Nanobody edits against a yeast thioesterase domain protein

The target is a thioesterase domain-containing protein from the budding yeast order Saccharomycetales, and the binder is a nanobody.

Target sequence: MGKHNHRPRLYDFPFTKTIDSRWSDIDRYGHLNNTVYYVLYDALINSYYTAHCGWDPADASQQIGLVVSSATDYFDIVDGFPHPITLGLAVTKLGNSSVEFKIGVFQGAKDQQGIVNSYDTAKAIGKFVHVFVDRSTNKTNPNGLSPNLRNGLVKILKEKPNL

Starting nanobody: QVQLVESGGGSVQAGGSLRLSCAASGKTSSIRAMGWFRQAPGKEREGVAALSVGLGTTYYADSVKGRFTVSLDNAKNTVYLQMNSLKPEDTALYYCAASRRYGVGFPKEDVIDYWGQGTQVTVSA

Predicted complex (target, then binder):
Amino acid sequence: MGKHNHRPRLYDFPFTKTIDSRWSDIDRYGHLNNTVYYVLYDALINSYYTAHCGWDPADASQQIGLVVSSATDYFDIVDGFPHPITLGLAVTKLGNSSVEFKIGVFQGAKDQQGIVNSYDTAKAIGKFVHVFVDRSTNKTNPNGLSPNLRNGLVKILKEKPNL
Amino acid sequence: QVQLVESGGGSVQAGGSLRLSCAASGKTSSIRAMGWFRQAPGKEREGVAALSVGLGTTYYADSVKGRFTVSLDNAKNTVYLQMNSLKPEDTALYYCAASRRYGVGFPKEDVIDYWGQGTQVTVSA
């Protein structure tokens, strides 16, 4: 199917987060600097790990995700400071030791009821791929993702949830 | 291909409580969110509460925050609406709704793929 030709809307993302934009993140035109997108993706993904995957970066016994691929498709301008930005996160592929994320970047405008417009169309789409390794060996575990990682990531896997 | 069946409506005095249930059957694997809308006589149907499948993220209309709680039993494919501290203005026909999208917008019915028949809630002063 031509799903990649398709600009998703905010309601397509199971995990979302609205952030304040920062003065330091804008380019000379007032738009979000292209390199800042990857900082936002990294922060969003790690927020998900800590909130839903039981992940603690200080726990040396836990697996660590290494970025092996990242990309962004830009469709529209994102205004930076002082405008808010809303990010959406989904898992599009969950392998034995790997996870592919899709990130939607939205302007984060609120409707008349103070709710971010769930019909908003993504201004950019990011892709991040992590491969998880044991910190002690720097190699993938033959048994795959730890249970806590897998259980948390499955919750945002597209085409997965039943009631 | 998905059927939604509400239950638990009825009459109650102001300050009372009711619990609505909505059982989903059929091709439920496609459902990404479930929730509740209500329609009072002479008014537009409005979103009340919703919940995403998977993460369990909840959404509430301002008028019901702190009084209503939406929850889901995945094993039974059933969403619940616990309604506490009921007021006469909560009187309405309550509809179960389900969407193949995660962001069930409370003012926006057009993302709803499946509706129940509705169950009446009446709150007397």

The site takes in the target's L10 to T18, which runs from helix through loop into strand, along with helical Y48, H52, K155 and I156 and loop residues from D111 to Y119 and at K160. Nanobody residues are numbered sequentially, not by an antibody scheme. All structures and binding outcomes here come from computation, and none is a measurement. Each variant is compared with the parent sequence, the best design up to that point.

1. Y102I replaces an aromatic CDR3 residue with a branched aliphatic one. The starting nanobody has no reliable pose, so its Y102 has no known partners. Predicted affinity is lower, and the edit is dropped. The variant cannot be placed reliably either, so contacts offer no explanation.

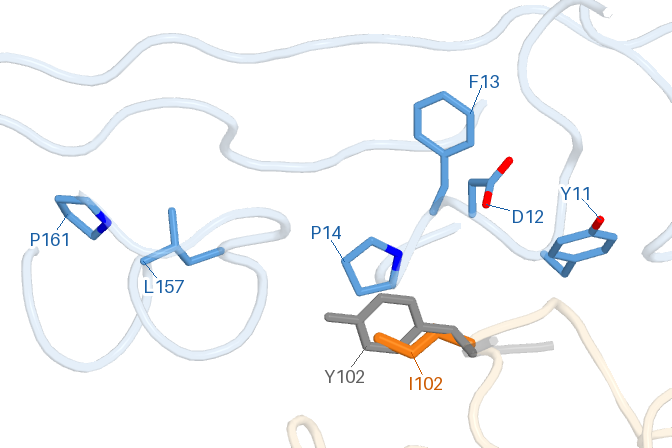
Y102I near target Y11, D12, F13 and P14, with the old side chain gray, the new one orange and target residues blue. Dashes in these pictures mark polar contacts in a single prediction; a bond that most other predictions lack is treated as absent in the text.

2. R101L/V111E removes a positive charge from CDR3 and adds a negative one, at positions whose contacts are still unknown. The pair gives lower predicted affinity and is discarded. With the pose still uncertain, neither edit can be singled out.

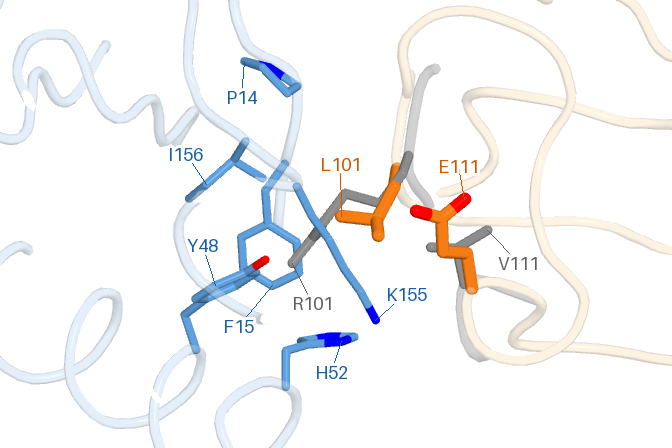
R101L/V111E, with the old binder laid onto the new pose, and target P14, F15, Y48 and H52.

3. R101K keeps the positive charge on a slimmer side chain, again with no established contacts beforehand. Predicted affinity is higher, and this becomes the parent sequence. A credible pose emerges, with the binder's K101 against target Y11. Lysine's flexible carbon chain may fit beside that ring more easily than arginine's broad tip.

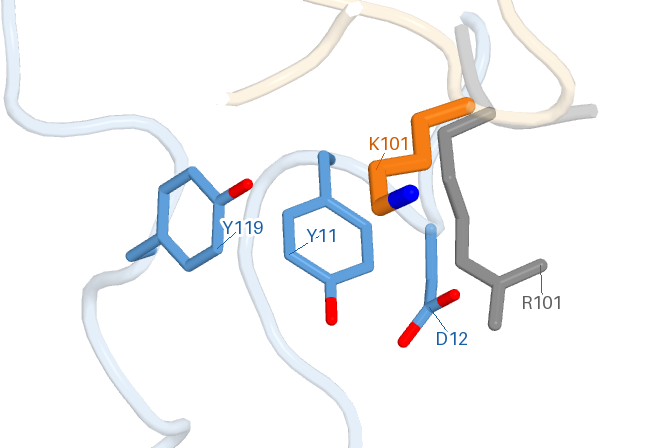
R101K with target Y11, D12 and Y119.

4. L55Y alters a CDR2 leucine that nestles among target F15, Y48, H52, K155 and I156. The variant has far lower predicted affinity and is set aside. It has no dependable pose, perhaps because this largely nonpolar pocket cannot accommodate a longer, rigid ring.

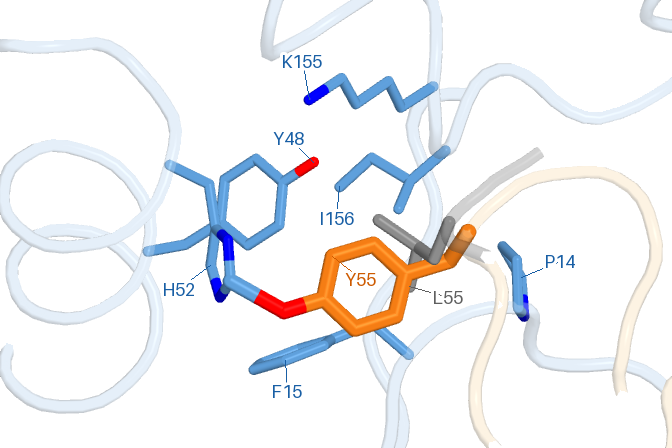
L55Y with target F15, Y48, H52, K155 and I156.

5. Y102R/V104P changes two CDR3 residues. The binder's Y102 makes a backbone-to-backbone hydrogen bond with target Y11 and lies against F13 and P14, while its V104 touches target L10. Predicted affinity is much lower, so the parent stays. The pose becomes uncertain. Arginine gives up ring packing and proline constrains the loop, and either could be responsible.

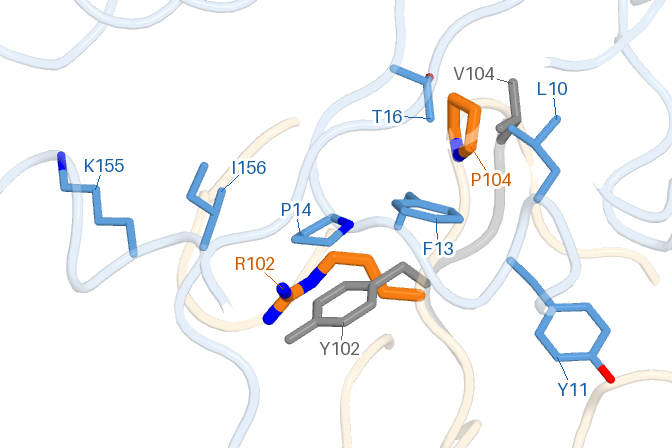
Y102R/V104P, laid onto the parent's pose, with target L10, Y11, F13 and P14.

6. L55H/Y102F edits both the leucine in the target's F15 pocket and the tyrosine beside target F13 and P14. Together they leave predicted affinity far lower and are rejected. No clear pose remains. A polar histidine plausibly suits the pocket poorly, but its effect cannot be separated from losing the tyrosine hydroxyl.

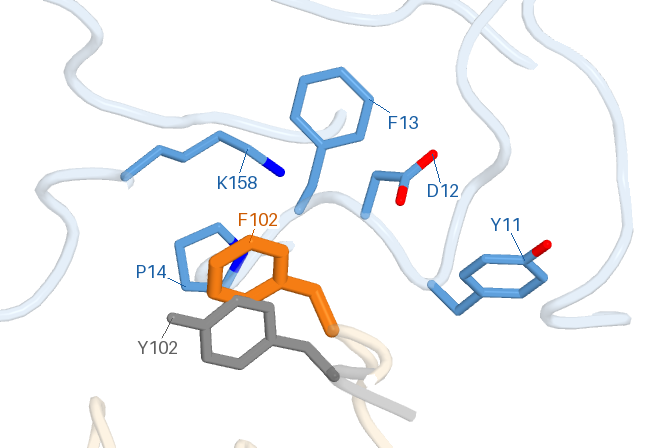
Y102F, laid onto the parent's pose, with target Y11, D12, F13 and P14.

7. Y102T puts a small polar residue in place of the tyrosine that bonds to target Y11 and covers F13 and P14. Predicted affinity is much lower, and tyrosine stays. The variant has no trustworthy pose. Threonine could make the same backbone bond, so this single edit suggests that the tyrosine side chain itself matters.

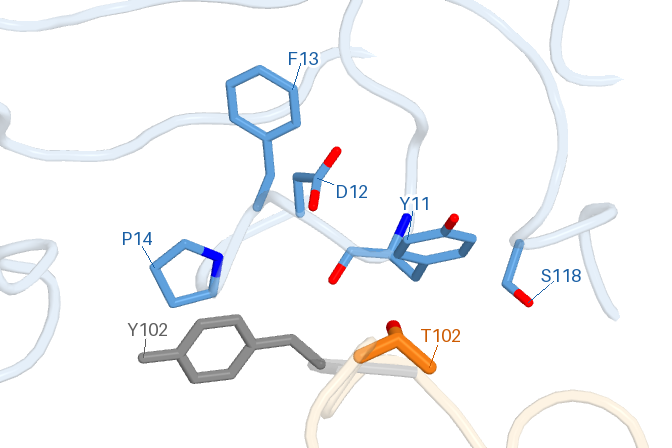
Y102T, laid onto the parent's pose, with target Y11, F13 and P14.

8. L55W puts the largest side chain where leucine meets target F15, Y48, H52, K155 and I156. The result is far lower predicted affinity, and the edit is dropped. The binder can no longer be placed with confidence, which suggests that added nonpolar surface cannot make up for the wrong shape.

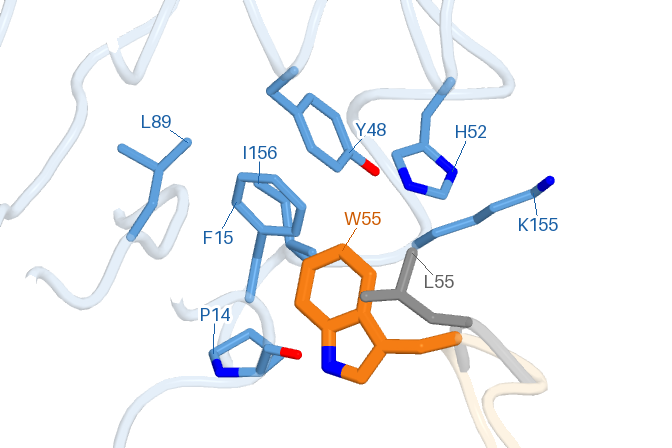
L55W, laid onto the parent's pose, with target F15, Y48, H52 and I156.

9. D110E lengthens an acidic CDR3 residue that rests on target Y119 and hydrogen-bonds to it through the binder's backbone. Predicted affinity is essentially unchanged, and the parent is retained. Glutamate keeps both contacts, probably because a backbone bond depends little on side-chain length.

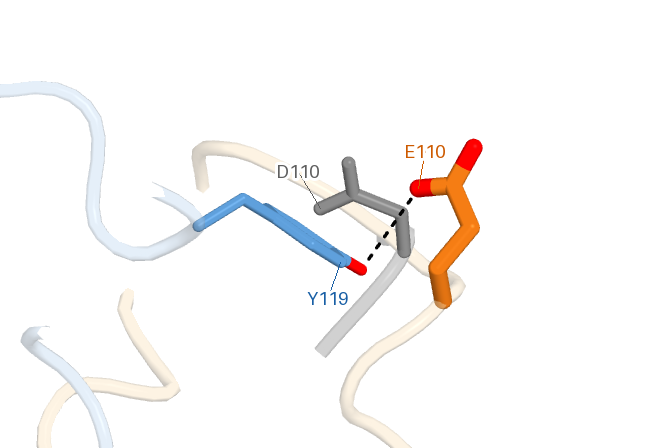
D110E with target Y119.

10. Y102K/G105A/D110E changes the tyrosine along target Y11, F13 and P14, a glycine that grazes target I115, and the aspartate on target Y119. Predicted affinity ends up much lower, and none of the edits is kept. The pose is unresolved. D110E is neutral alone, so suspicion falls on losing the tyrosine, stiffening the loop with alanine, or both.

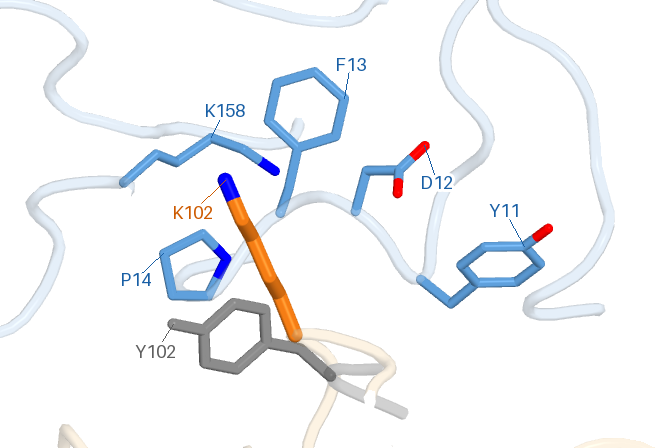
Y102K, laid onto the parent's pose, with target Y11, D12, F13 and P14.

11. S52N/F106L/V111I spans CDR2 and CDR3. The binder's S52 and F106 have no consistent partners, and its V111 leans on target Y119. This combination has higher predicted affinity and becomes the parent sequence. On the binder, N52 now hydrogen-bonds to the backbone of target P14, L106 brushes target I115, and I111 stays on target Y119. Asparagine's longer reach or isoleucine's extra carbon may help, but no variant separates the edits.

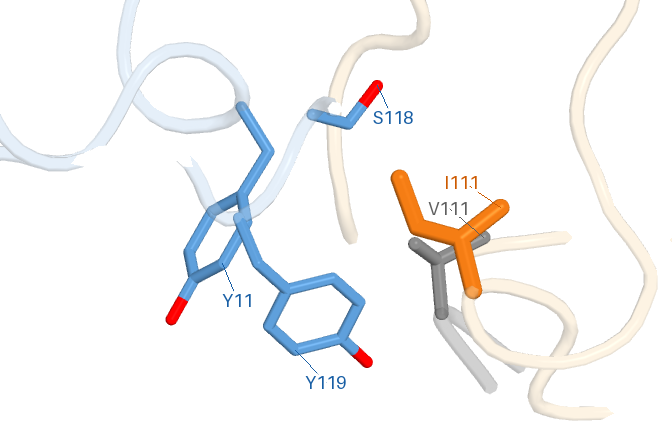
V111I with target Y11, S118 and Y119.

12. S29E/Y102V changes a CDR1 serine with no regular contact and the tyrosine that now lies along target Y11 to P14. Predicted affinity is lower, so the parent stands. The binder's E29 finds no partner, and its V102 keeps the backbone bond to target Y11 but packs only against P14. Other contacts shift: binder V104 leaves target L10, and binder K108 trades a salt bridge with target D111 for packing on Y119. Reduced coverage by valine is a plausible cause, though it is not isolated.

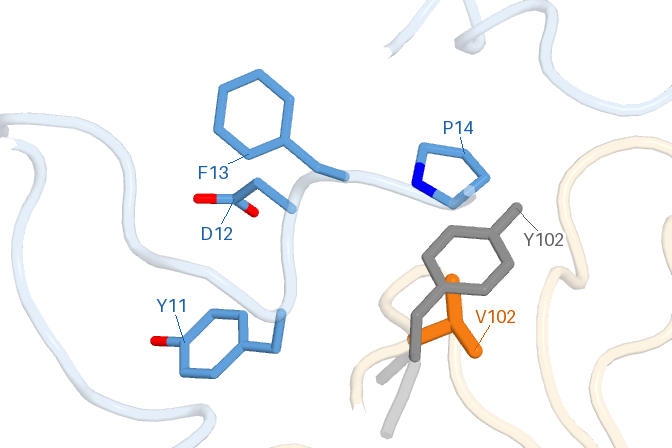
Y102V with target Y11, D12, F13 and P14.

13. P107L/K108S replaces a CDR3 proline with no lasting contact and the lysine that forms a salt bridge with target D111. Predicted affinity is higher, and both edits carry forward. The salt bridge is gone, and each new residue only skims target I115. These light contacts do not explain the gain, although removing proline might let the loop settle better.

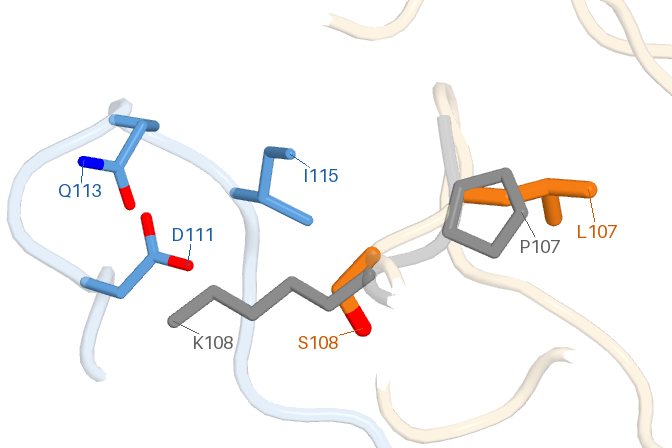
P107L/K108S with target D111, Q113 and I115.

14. G54D adds an acidic side chain in CDR2, where glycine makes only glancing contact with target K155. Higher predicted affinity makes this the new parent sequence. The binder's D54 forms a salt bridge with target K160. A negative charge probably suits this lysine-rich edge of the site.

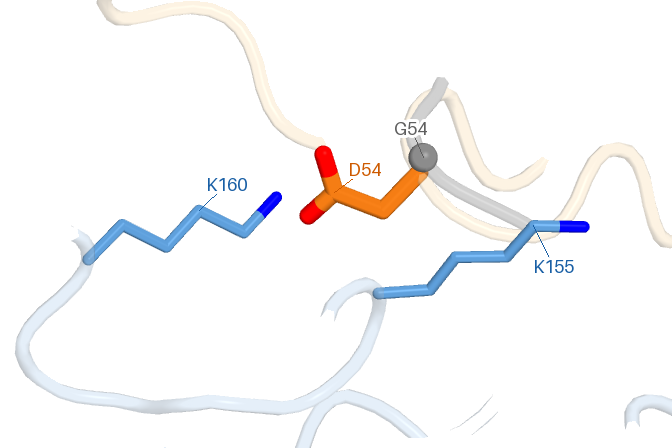
G54D with target K155 and K160.

15. L55F places a plain aromatic ring where leucine contacts target F15, Y48, H52, K155 and I156. Predicted affinity is far lower, and leucine stays. No convincing pose is found. Phenylalanine has no polar group, so the trouble shared by the rings tried here is probably their bulk or flat shape.

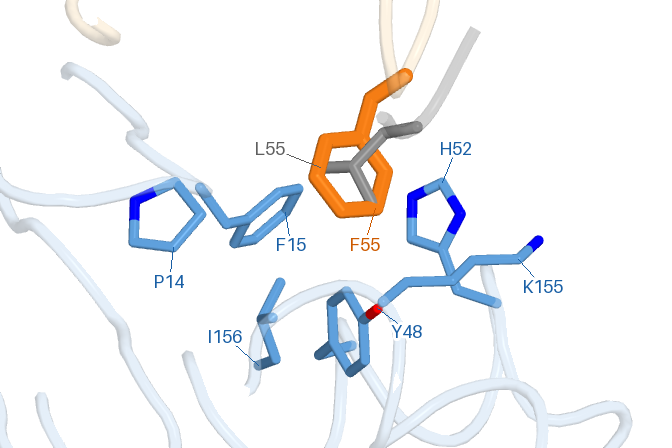
L55F with target F15, Y48, H52, K155 and I156.

16. K101R/Y102F makes two conservative CDR3 swaps. The binder's K101 lies against target Y11 and Y119, and its Y102 runs along target Y11 to P14. The pair yields much lower predicted affinity and is discarded. Binder R101 still touches target Y11 and hydrogen-bonds to Y119. Binder F102 keeps its backbone bond and most packing but loses target D12, and the salt bridge from binder D54 to target K160 disappears. These modest changes do not fully explain so large a drop, though the arginine result agrees with variant 3.

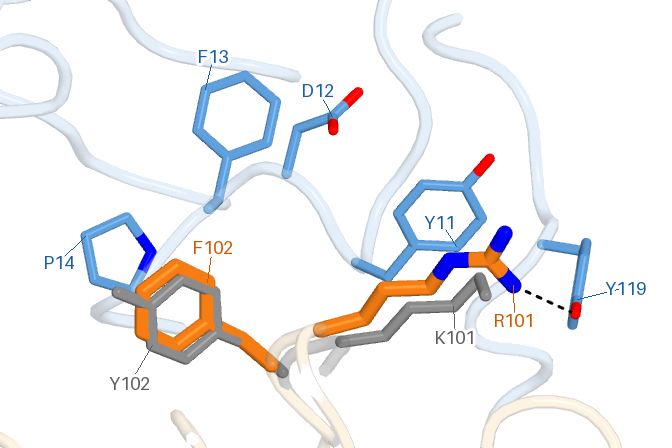
K101R/Y102F with target Y11, D12, F13, P14 and Y119.

17. S108T adds a methyl group to a CDR3 serine that lightly touches target D111 and I115. Predicted affinity hardly moves, and the parent is kept. Threonine packs against target I115, but the binder's D54 loses its salt bridge, its D110 stops packing on target Y119, and its R32 approaches the like-charged target K158. The gains and losses may cancel.

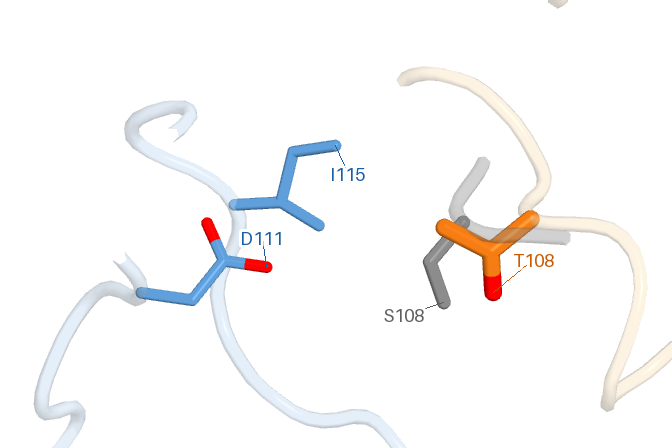
S108T with target D111 and I115.

18. D54Q/K101W/S108L changes the aspartate paired with target K160, the lysine on target Y11 and Y119, and the serine beside target D111 and I115. Predicted affinity is far lower, and the edits are dropped. The pose is no longer reliable. Losing two charges or crowding CDR3 could each contribute.

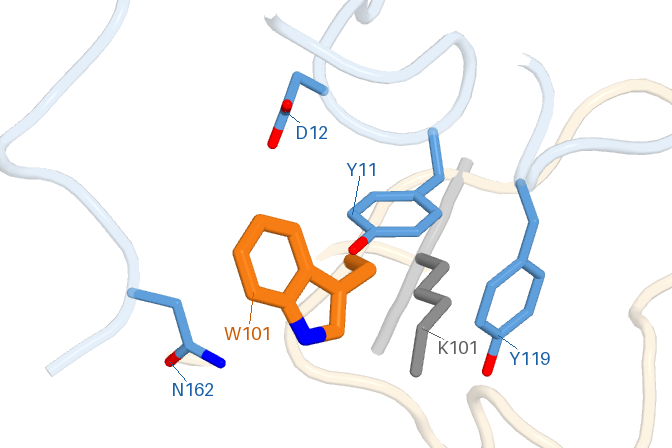
K101W with target Y11, D12 and Y119.

The best design is variant 14, which carries S52N/G54D/R101K/F106L/P107L/K108S/V111I. Its predicted affinity is far higher than the starting nanobody's, and its interface is modelled with confidence.

Final nanobody: QVQLVESGGGSVQAGGSLRLSCAASGKTSSIRAMGWFRQAPGKEREGVAALNVDLGTTYYADSVKGRFTVSLDNAKNTVYLQMNSLKPEDTALYYCAASRKYGVGLLSEDIIDYWGQGTQVTVSA

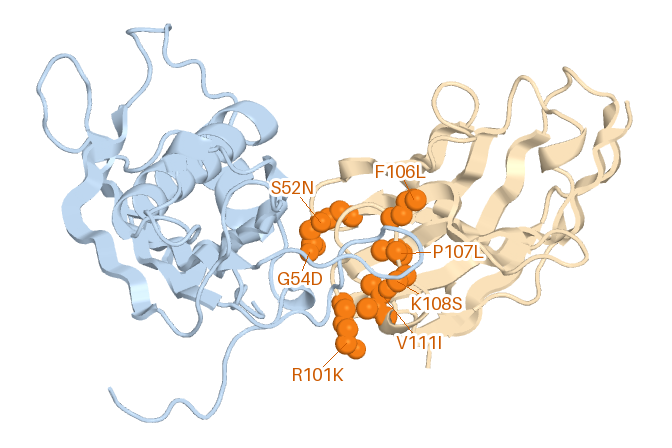
The final complex, with the target pale blue, the binder pale orange and side chains that differ from the start as orange spheres.

The predictions favor a binder with two main anchors. In CDR2, leucine at 55 fills the pocket formed by target F15, Y48, H52, K155 and I156. Beside it, aspartate at 54 pairs with target K160, and asparagine at 52 bonds to the backbone of target P14, though its own contribution is untested. In CDR3, tyrosine at 102 covers target Y11 to P14, and lysine at 101 lies against target Y11 and Y119.

Supporting contacts come from the binder's V104, on target L10 and V116, and its D110 and I111, on target Y119. Binder position 110 accepts either acidic residue, and 108 takes serine or threonine without needing a salt bridge to target D111. The predictions argue against aromatic rings at binder position 55, arginine in place of lysine at 101, and replacing the tyrosine at 102, since every variant that does so has lower predicted affinity.